The target was a bulb-type lectin domain-containing protein from Pezizomycotina: MSTHNTLGNGEWLLVGHSLWSTDGSVEFKMQGDGKIAVYWGGQCRFQNTTQQRNDIKGIMMQEDGNLCLYDNQGSPVWHTDTAGDKGDSTVICAVQNDGNVVLYKGTPIWSSNTYKG

The starting design was a 71-residue minibinder: RKMTEEELEKLVEEKFAEFVKQGKMKDEKDKDHLRDVINAVQNIKWPKGVEALKIKFRVGDKDIELIMKKQ

Folding the sequences together gives this model.
Amino acid sequence: MSTHNTLGNGEWLLVGHSLWSTDGSVEFKMQGDGKIAVYWGGQCRFQNTTQQRNDIKGIMMQEDGNLCLYDNQGSPVWHTDTAGDKGDSTVICAVQNDGNVVLYKGTPIWSSNTYKG
Amino acid sequence: RKMTEEELEKLVEEKFAEFVKQGKMKDEKDKDHLRDVINAVQNIKWPKGVEALKIKFRVGDKDIELIMKKQ
Repeated sequence: MSTHNTLGNGEWLLVGHSLWSTDGSVEFKMQGDGKIAVYWGGQCRFQNTTQQRNDIKGIMMQEDGNLCLYDNQGSPVWHTDTAGDKGDSTVICAVQNDGNVVLYKGTPIWSSNTYKG
Repeated sequence: RKMTEEELEKLVEEKFAEFVKQGKMKDEKDKDHLRDVINAVQNIKWPKGVEALKIKFRVGDKDIELIMKKQ
């Protein structure tokens, strides 16, 4: 069994697949009915919508910092609204043992400043 | 590269001790939360030329600033 607990920047979670917390207790699922959902304790704790669709491709952790759900025609249908003004490739989606799904980002605080011109 | 379980736990213990000293963390529940965060953010895609990243999160009512250095 795969124990993938993060969706990395630029990665897709396609319909029918799930991320799992490292202890296996929390599932973030891209469902066949077109919804994303979070499950723990045998219950759905989050779903993005009550409306079912059969035309969804998956959800993507984008390089601009937005987590976006797309239909099969490439149109966004739901998102976390977390895109940065200039984009942010450090943003990662994590499924945690505490039951939560969180987007984390890193802020650069040190550089050697040896940039070539 | 992904840390080994041993490397991960060593970093968790180090950071937890620092945050306890600062009054930001106190018990195993807080340490478990910190472990979750470090485990997740180790997979962040590093910007080119960056040697350290700061990750902000909350434990209870405390704001935590975790500094990660490029391995």

The site centred on a target strand running from Thr107 to Ser111. The binder's first strand paired with it through backbone hydrogen bonds from Glu51, Ala52 and Lys54. Alongside, the binder's second helix and the following loop covered target Thr90, Ile92 and Tyr104, with polar contacts to target Thr6 and Asn97. All structures and binding outcomes here were computed, and experiments might show something different. Each trial mutated the best binder so far, which I'll call the reference.

Trial 1 changed asparagine 43 to valine, alanine 52 to serine and leucine 53 to glutamine. Asn43, on the second helix, had hydrogen-bonded to target Thr6, while Ala52 had paired with target Ile109 and Leu53 had touched target Gly106 and Pro108. Set against the start, the variant was a stronger predicted binder and became the reference. Val43 lay against target Thr6 and Ile92, Ser52 added a backbone hydrogen bond to target Trp110, and Gln53 met target Gly106 and Thr107. Binder Ile44 also reached target Tyr104 and Gly106. Better nonpolar packing may have helped, though no single mutation could be credited.

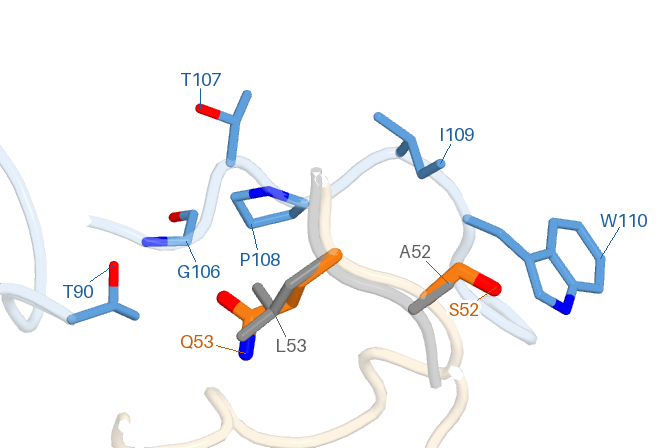
Leucine 53 to glutamine and alanine 52 to serine, with old side chains gray, new ones orange, and target Thr90 and Gly106 through Trp110 blue. The close-ups each come from a single predicted structure, whose polar contacts are dashed; the description keeps to bonds found in a majority of the models.

Trial 2 changed glutamate 51 to aspartate. Glu51 had rested against target Trp110 and paired with its backbone. The mutation impaired predicted binding and was dropped. Asp51 lost the hydrogen bond and only grazed the tryptophan. Since the charge was unchanged, glutamate's extra methylene and greater ease in a strand probably mattered.

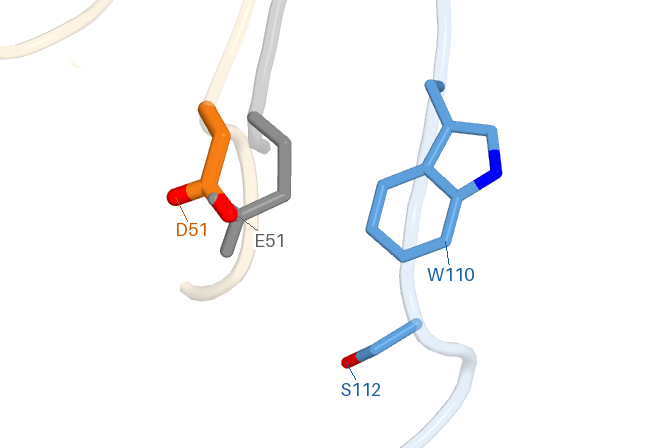
Glutamate 51 to aspartate, beside target Trp110 and Ser112.

Trial 3 combined valine 43 to alanine with glutamine 53 to leucine. Val43 had contacted target Thr6 and Ile92, and Gln53 target Gly106 and Thr107. With these swapped in, the binder ended up far weaker in the model, so the reference stood. Ala43 no longer reached target Ile92, Leu53 traded target Thr107 for Pro108, and binder Ile44 lost target Tyr104 and Gly106. Packing around Ile44 seemed to depend on one or both positions.

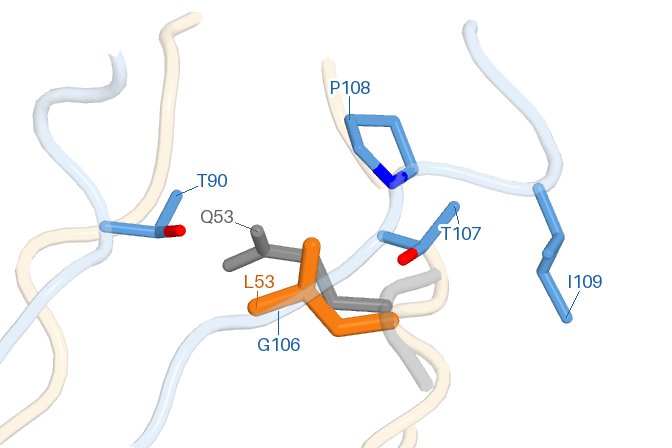
Glutamine 53 to leucine, near target Gly106, Thr107 and Pro108.

Trial 4 changed tryptophan 46 to phenylalanine and lysine 48 to tyrosine, both in the loop. Trp46 had made no lasting target contact, and Lys48 had only brushed target Tyr115. The variant was a stronger predicted binder than the reference, and both mutations were carried forward. Neither new ring settled on the target, and binder Ile44 lost target Gly106, so the contacts did not explain the gain.

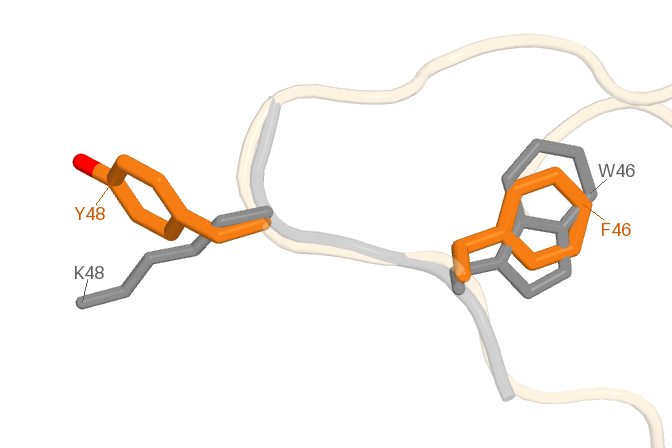
Tryptophan 46 to phenylalanine and lysine 48 to tyrosine, with no target residue close enough to draw.

Trial 5 changed lysine 45 to tryptophan and glycine 49 to isoleucine in the same loop. Lys45 had skimmed target Asn9, Glu63, Ser89 and Thr90, and Gly49 target Trp110 through Ser112. Together they severely impaired predicted binding and were discarded. The binder could no longer be placed reliably. The loop may have needed glycine's backbone freedom, or lacked room for the added bulk.

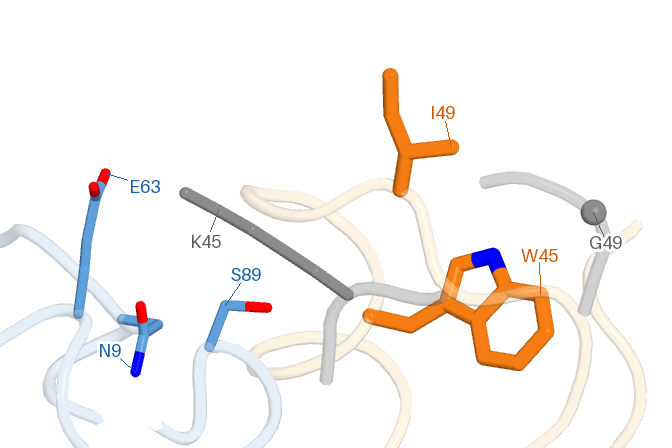
Lysine 45 to tryptophan and glycine 49 to isoleucine, laid onto the earlier pose near target Asn9, Glu63 and Ser89.

Trial 6 paired aspartate 36 to leucine with isoleucine 44 to tryptophan. Asp36, on the second helix, had hydrogen-bonded to the backbone of target Asn97. Ile44, in the loop, had nestled among target Thr90, Ile92, Tyr104 and Lys105. The binder came out far weaker in the prediction, and neither mutation was kept. No dependable binding geometry emerged. Leucine's side chain cannot hydrogen-bond and tryptophan may have overfilled the space, so either could have been responsible.

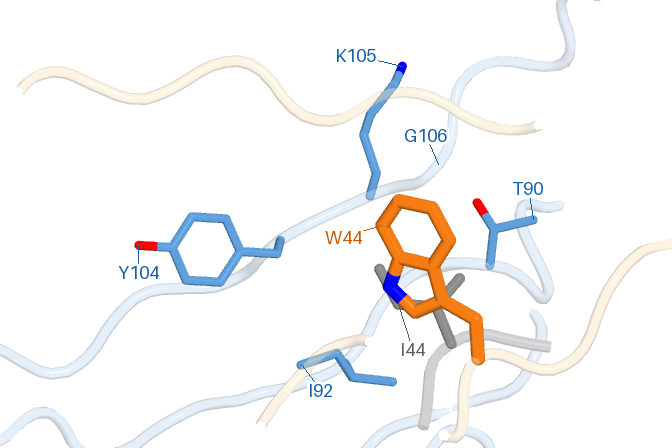
Isoleucine 44 to tryptophan, laid onto the earlier pose among target Thr90, Ile92 and Tyr104.

Trial 7 changed glutamine 53 to threonine, at the strand position lying against target Gly106 and Thr107. The variant was a weaker predicted binder than the reference and was set aside. Thr53 kept both partners, and binder Ile44 regained target Gly106. The shorter side chain may have fitted less closely, but the contacts gave no clear reason.

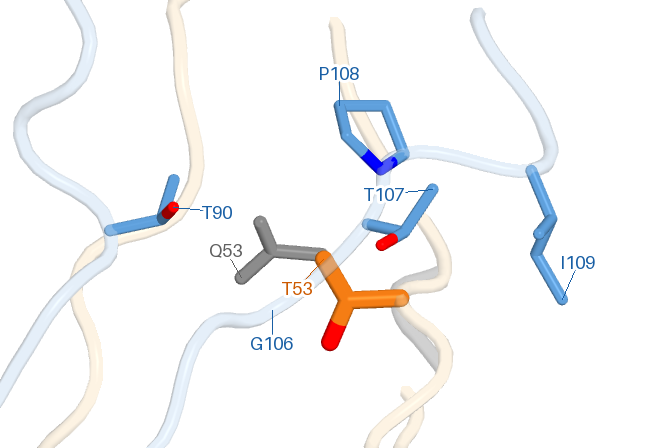
Glutamine 53 to threonine, next to target Gly106 and Thr107.

Trial 8 changed only isoleucine 44 to tyrosine, amid target Thr90, Ile92, Tyr104 and Lys105. This sharply impaired predicted binding, and Ile44 stayed. The model found no convincing placement for the binder. Most likely, a site that suited a compact aliphatic group could not take a long ring with a polar tip.

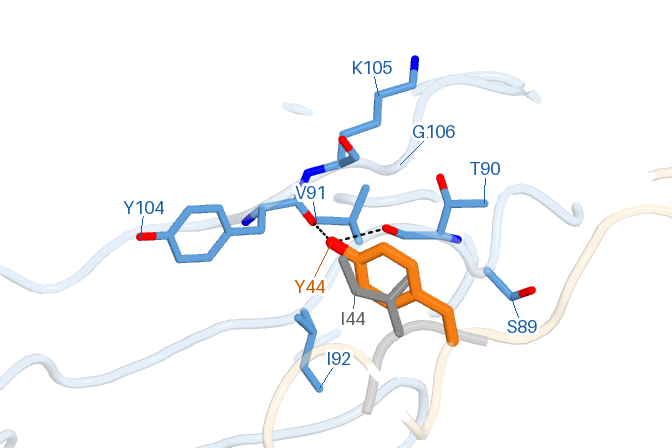
Isoleucine 44 to tyrosine, among target Thr90, Ile92, Tyr104 and Lys105.

Trial 9 changed valine 59 to asparagine, farther along the first strand, where the valine had no persistent target contact. With asparagine in place, the binder ended up stronger in the model and became the reference. Asn59 also stayed clear of the target, leaving the gain unexplained by contacts.

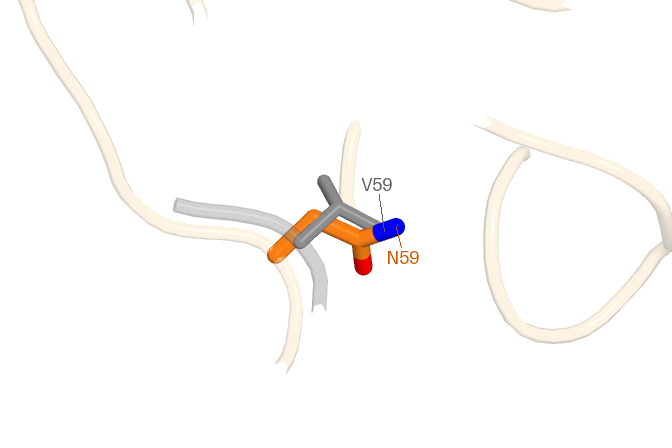
Valine 59 to asparagine, with no target residue near enough to show.

Trial 10 combined glutamate 5 to lysine, valine 43 to alanine and glutamine 53 to leucine. Glu5, on the first helix, had no stable target partner, whereas Val43 had touched target Thr6 and Ile92, and Gln53 target Gly106 and Thr107. The variant was a far weaker predicted binder and was rejected. Lys5 found no partner either, Ala43 lost target Ile92, and Leu53 shifted from target Thr107 to Pro108. Binder Ile44 and Ile55 both left target Tyr104, although binder Val37 reached it. Binder Asp36 gained a hydrogen bond to the backbone of target Asp98 but approached its negative charge. The resemblance to trial 3 suggested that the shared mutations were responsible.

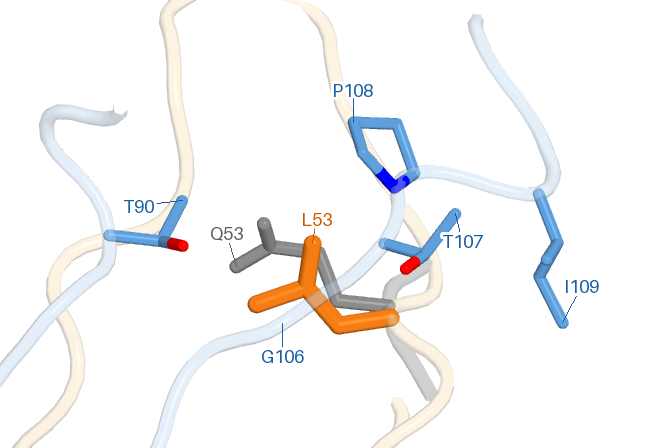
Glutamine 53 to leucine, with target Thr90 and Gly106 through Ile109.

Trial 11 changed glutamine 53 to isoleucine and lysine 56 to isoleucine. Gln53 had lain against target Gly106 and Thr107, while Lys56 had only grazed target Tyr104. The pair had essentially no effect on predicted binding, and the reference stood. Both isoleucines kept the old contacts, though binder Ile44 lost target Tyr104. Position 53 apparently did not require an amide, unless the second mutation masked a cost.

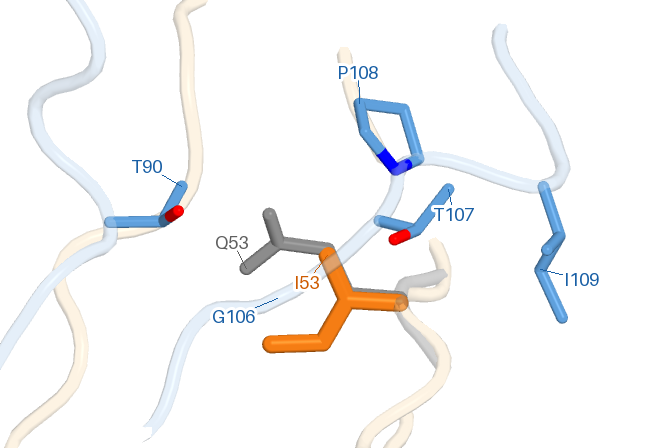
Glutamine 53 to isoleucine, beside target Gly106 and Thr107.

Trial 12 changed asparagine 39 to serine, isoleucine 44 to histidine and valine 50 to leucine. Asn39 had brushed target Asn5 and Thr22, Ile44 had occupied the patch around target Ile92, and Val50 had touched target Pro108. The binder ended up far weaker in the model, and none was kept. Ser39 had no regular partner, His44 hydrogen-bonded to the backbones of target Thr90 and Tyr104, and Leu50 added target Ser111. However, binder Glu51 lost its hold on target Trp110, and binder Val43 left target Thr6. The new bonds probably could not repay the burial of a polar ring and the disrupted strand pairing.

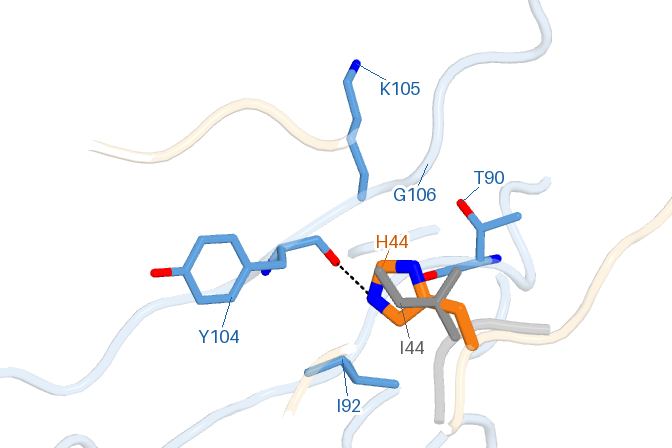
Isoleucine 44 to histidine, among target Thr90, Ile92 and Tyr104.

Trial 13 paired aspartate 36 to glutamate with lysine 54 to arginine. Asp36 had hydrogen-bonded to both backbone and side chain of target Asn97, and Lys54 had paired with the backbone of target Thr107. Against the reference, this was a far weaker predicted binder and was dropped. Those bonds survived, while Glu36 added target Gln96, Arg54 added target Ile109, and binder Ile55 reached target Gly106. The contacts did not account for so large a loss from mutations that preserved charge.

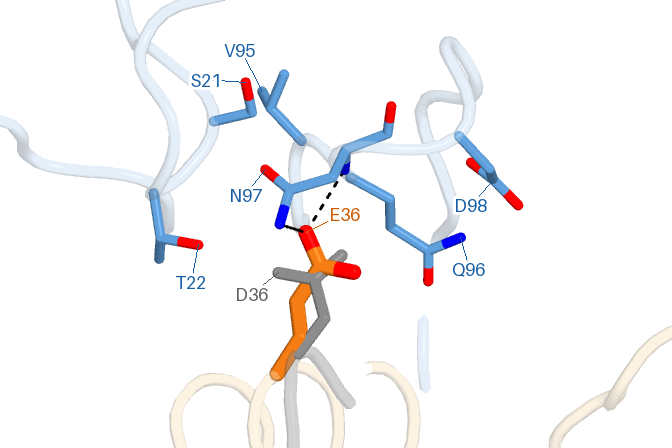
Aspartate 36 to glutamate, near target Gln96, Asn97 and Asp98.

Trial 14 changed lysine 54 to histidine, where the binder's backbone paired with target Thr107. The mutation impaired predicted binding, so lysine stayed. His54 kept the pairing and leaned on target Thr107 and Ile109. As in the arginine variant, extra contact accompanied a poorer result, with no evident cause.

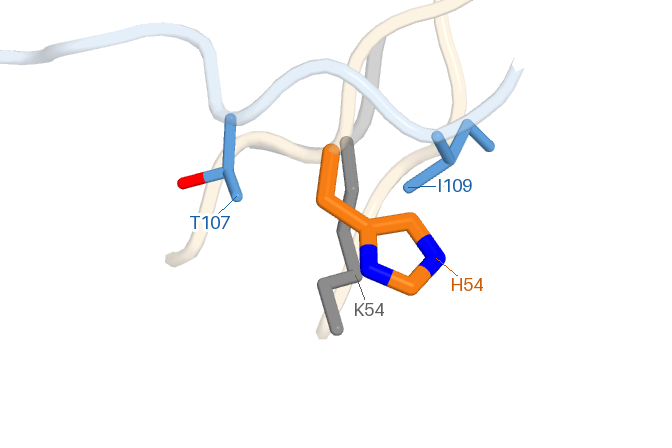
Lysine 54 to histidine, beside target Thr107 and Ile109.

Trial 15 changed isoleucine 55 to valine, on a strand position touching target Tyr104. The binder ended up predicted to bind much like the reference, which was retained. Val55 still reached the tyrosine, suggesting that a smaller branched hydrophobic side chain was enough.

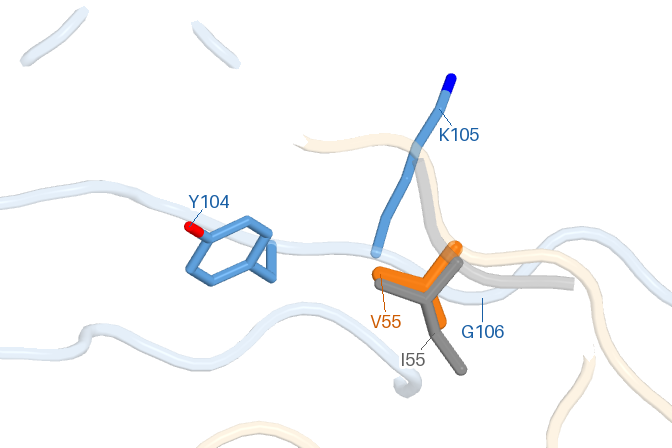
Isoleucine 55 to valine, near target Tyr104, Lys105 and Gly106.

Trial 16 changed alanine 40 to glutamate and valine 50 to alanine. Ala40, on the second helix, had lightly touched target Asn5, Thr6, Ile92 and Ala94, while Val50 had rested on target Pro108. The variant was a far weaker predicted binder and was discarded. Its position on the target became uncertain. Glutamate plausibly forced a charge into a tight, partly nonpolar space, though trimming Val50 could also have contributed.

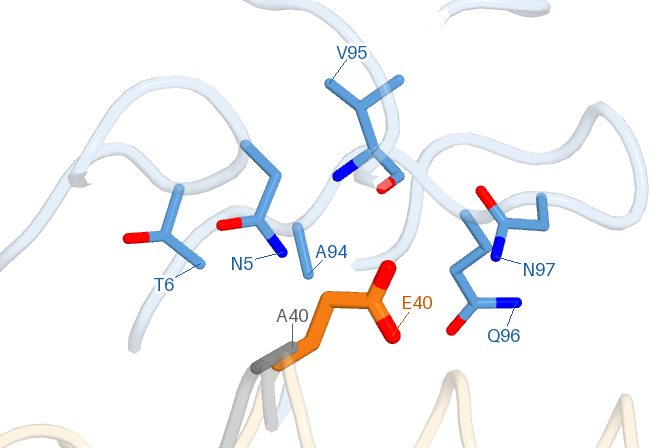
Alanine 40 to glutamate, facing target Asn5, Thr6 and Ala94.

Trial 17 combined valine 43 to asparagine, lysine 45 to arginine and glutamine 53 to leucine. Val43 had touched target Thr6 and Ile92, Lys45 had hydrogen-bonded to the backbone of target Asn9, and Gln53 had met target Gly106 and Thr107. The set greatly impaired predicted binding and was not kept. Asn43 hydrogen-bonded to target Thr6 but lost Ile92, Arg45 gave up the lysine's bond, and Leu53 returned to target Pro108. Binder Ile44 and Ile55 again left target Tyr104, and binder Asp36 neared the like-charged target Asp98. Lost packing and repulsion were plausible causes.

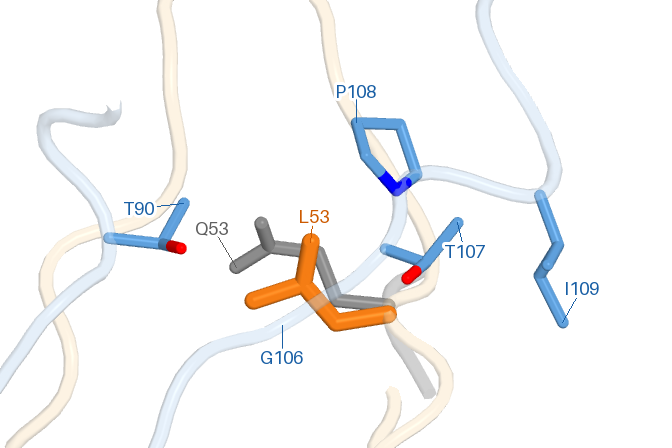
Glutamine 53 to leucine, alongside target Gly106, Thr107 and Pro108.

Trial 18 changed glutamine 53 to alanine, opposite target Gly106 and Thr107. The binder ended up weaker in the model, and glutamine stayed. Ala53 touched only target Gly106, presumably because a methyl group was too short to cover both residues.

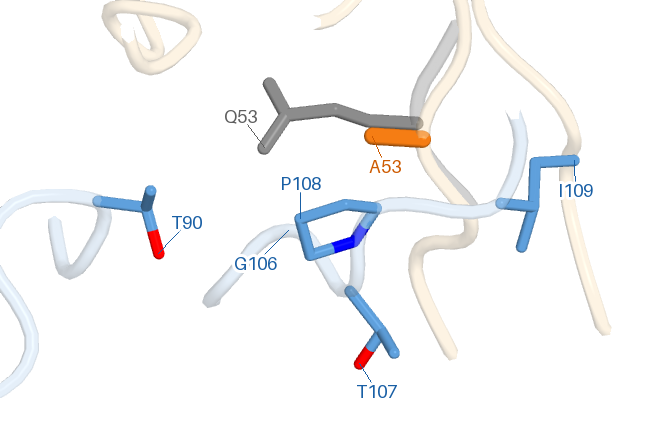
Glutamine 53 to alanine, near target Gly106 and Thr107.

The best design was the one from trial 9, with a confidently modelled interface and far better predicted binding than the start. It carried Val43, Phe46, Tyr48, Ser52, Gln53 and Asn59: RKMTEEELEKLVEEKFAEFVKQGKMKDEKDKDHLRDVINAVQVIKFPYGVESQKIKFRNGDKDIELIMKKQ

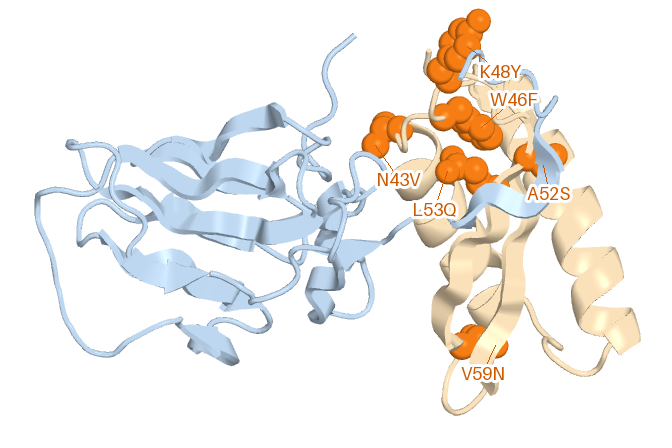
The final complex, with the target pale blue, the binder pale orange and side chains that differ from the start as orange spheres.

Overall, the predictions favored a binder strand paired with target Thr107, Ile109 and Trp110, beside compact hydrophobic side chains covering target Ile92 and Tyr104. On the binder's strand, they preferred glutamate to aspartate at 51 and lysine to histidine at 54, and accepted isoleucine or valine at 55. Glutamine beat threonine and alanine at 53, with isoleucine tolerated in a double mutant. On the helix and loop, they favored Ile44 and, on evidence from combined mutations only, Val43, a small Ala40, a flexible Gly49, Val50 against target Pro108, and Asp36 bonded to target Asn97. The Phe46 and Tyr48 pair helped without steady target contact, as did Asn59.

The predictions argued against aromatic rings at binder position 44, and against combining Leu53 with the loss of Val43. They also suggested caution with bulk or charge at 40 and with large side chains at 45 and 49.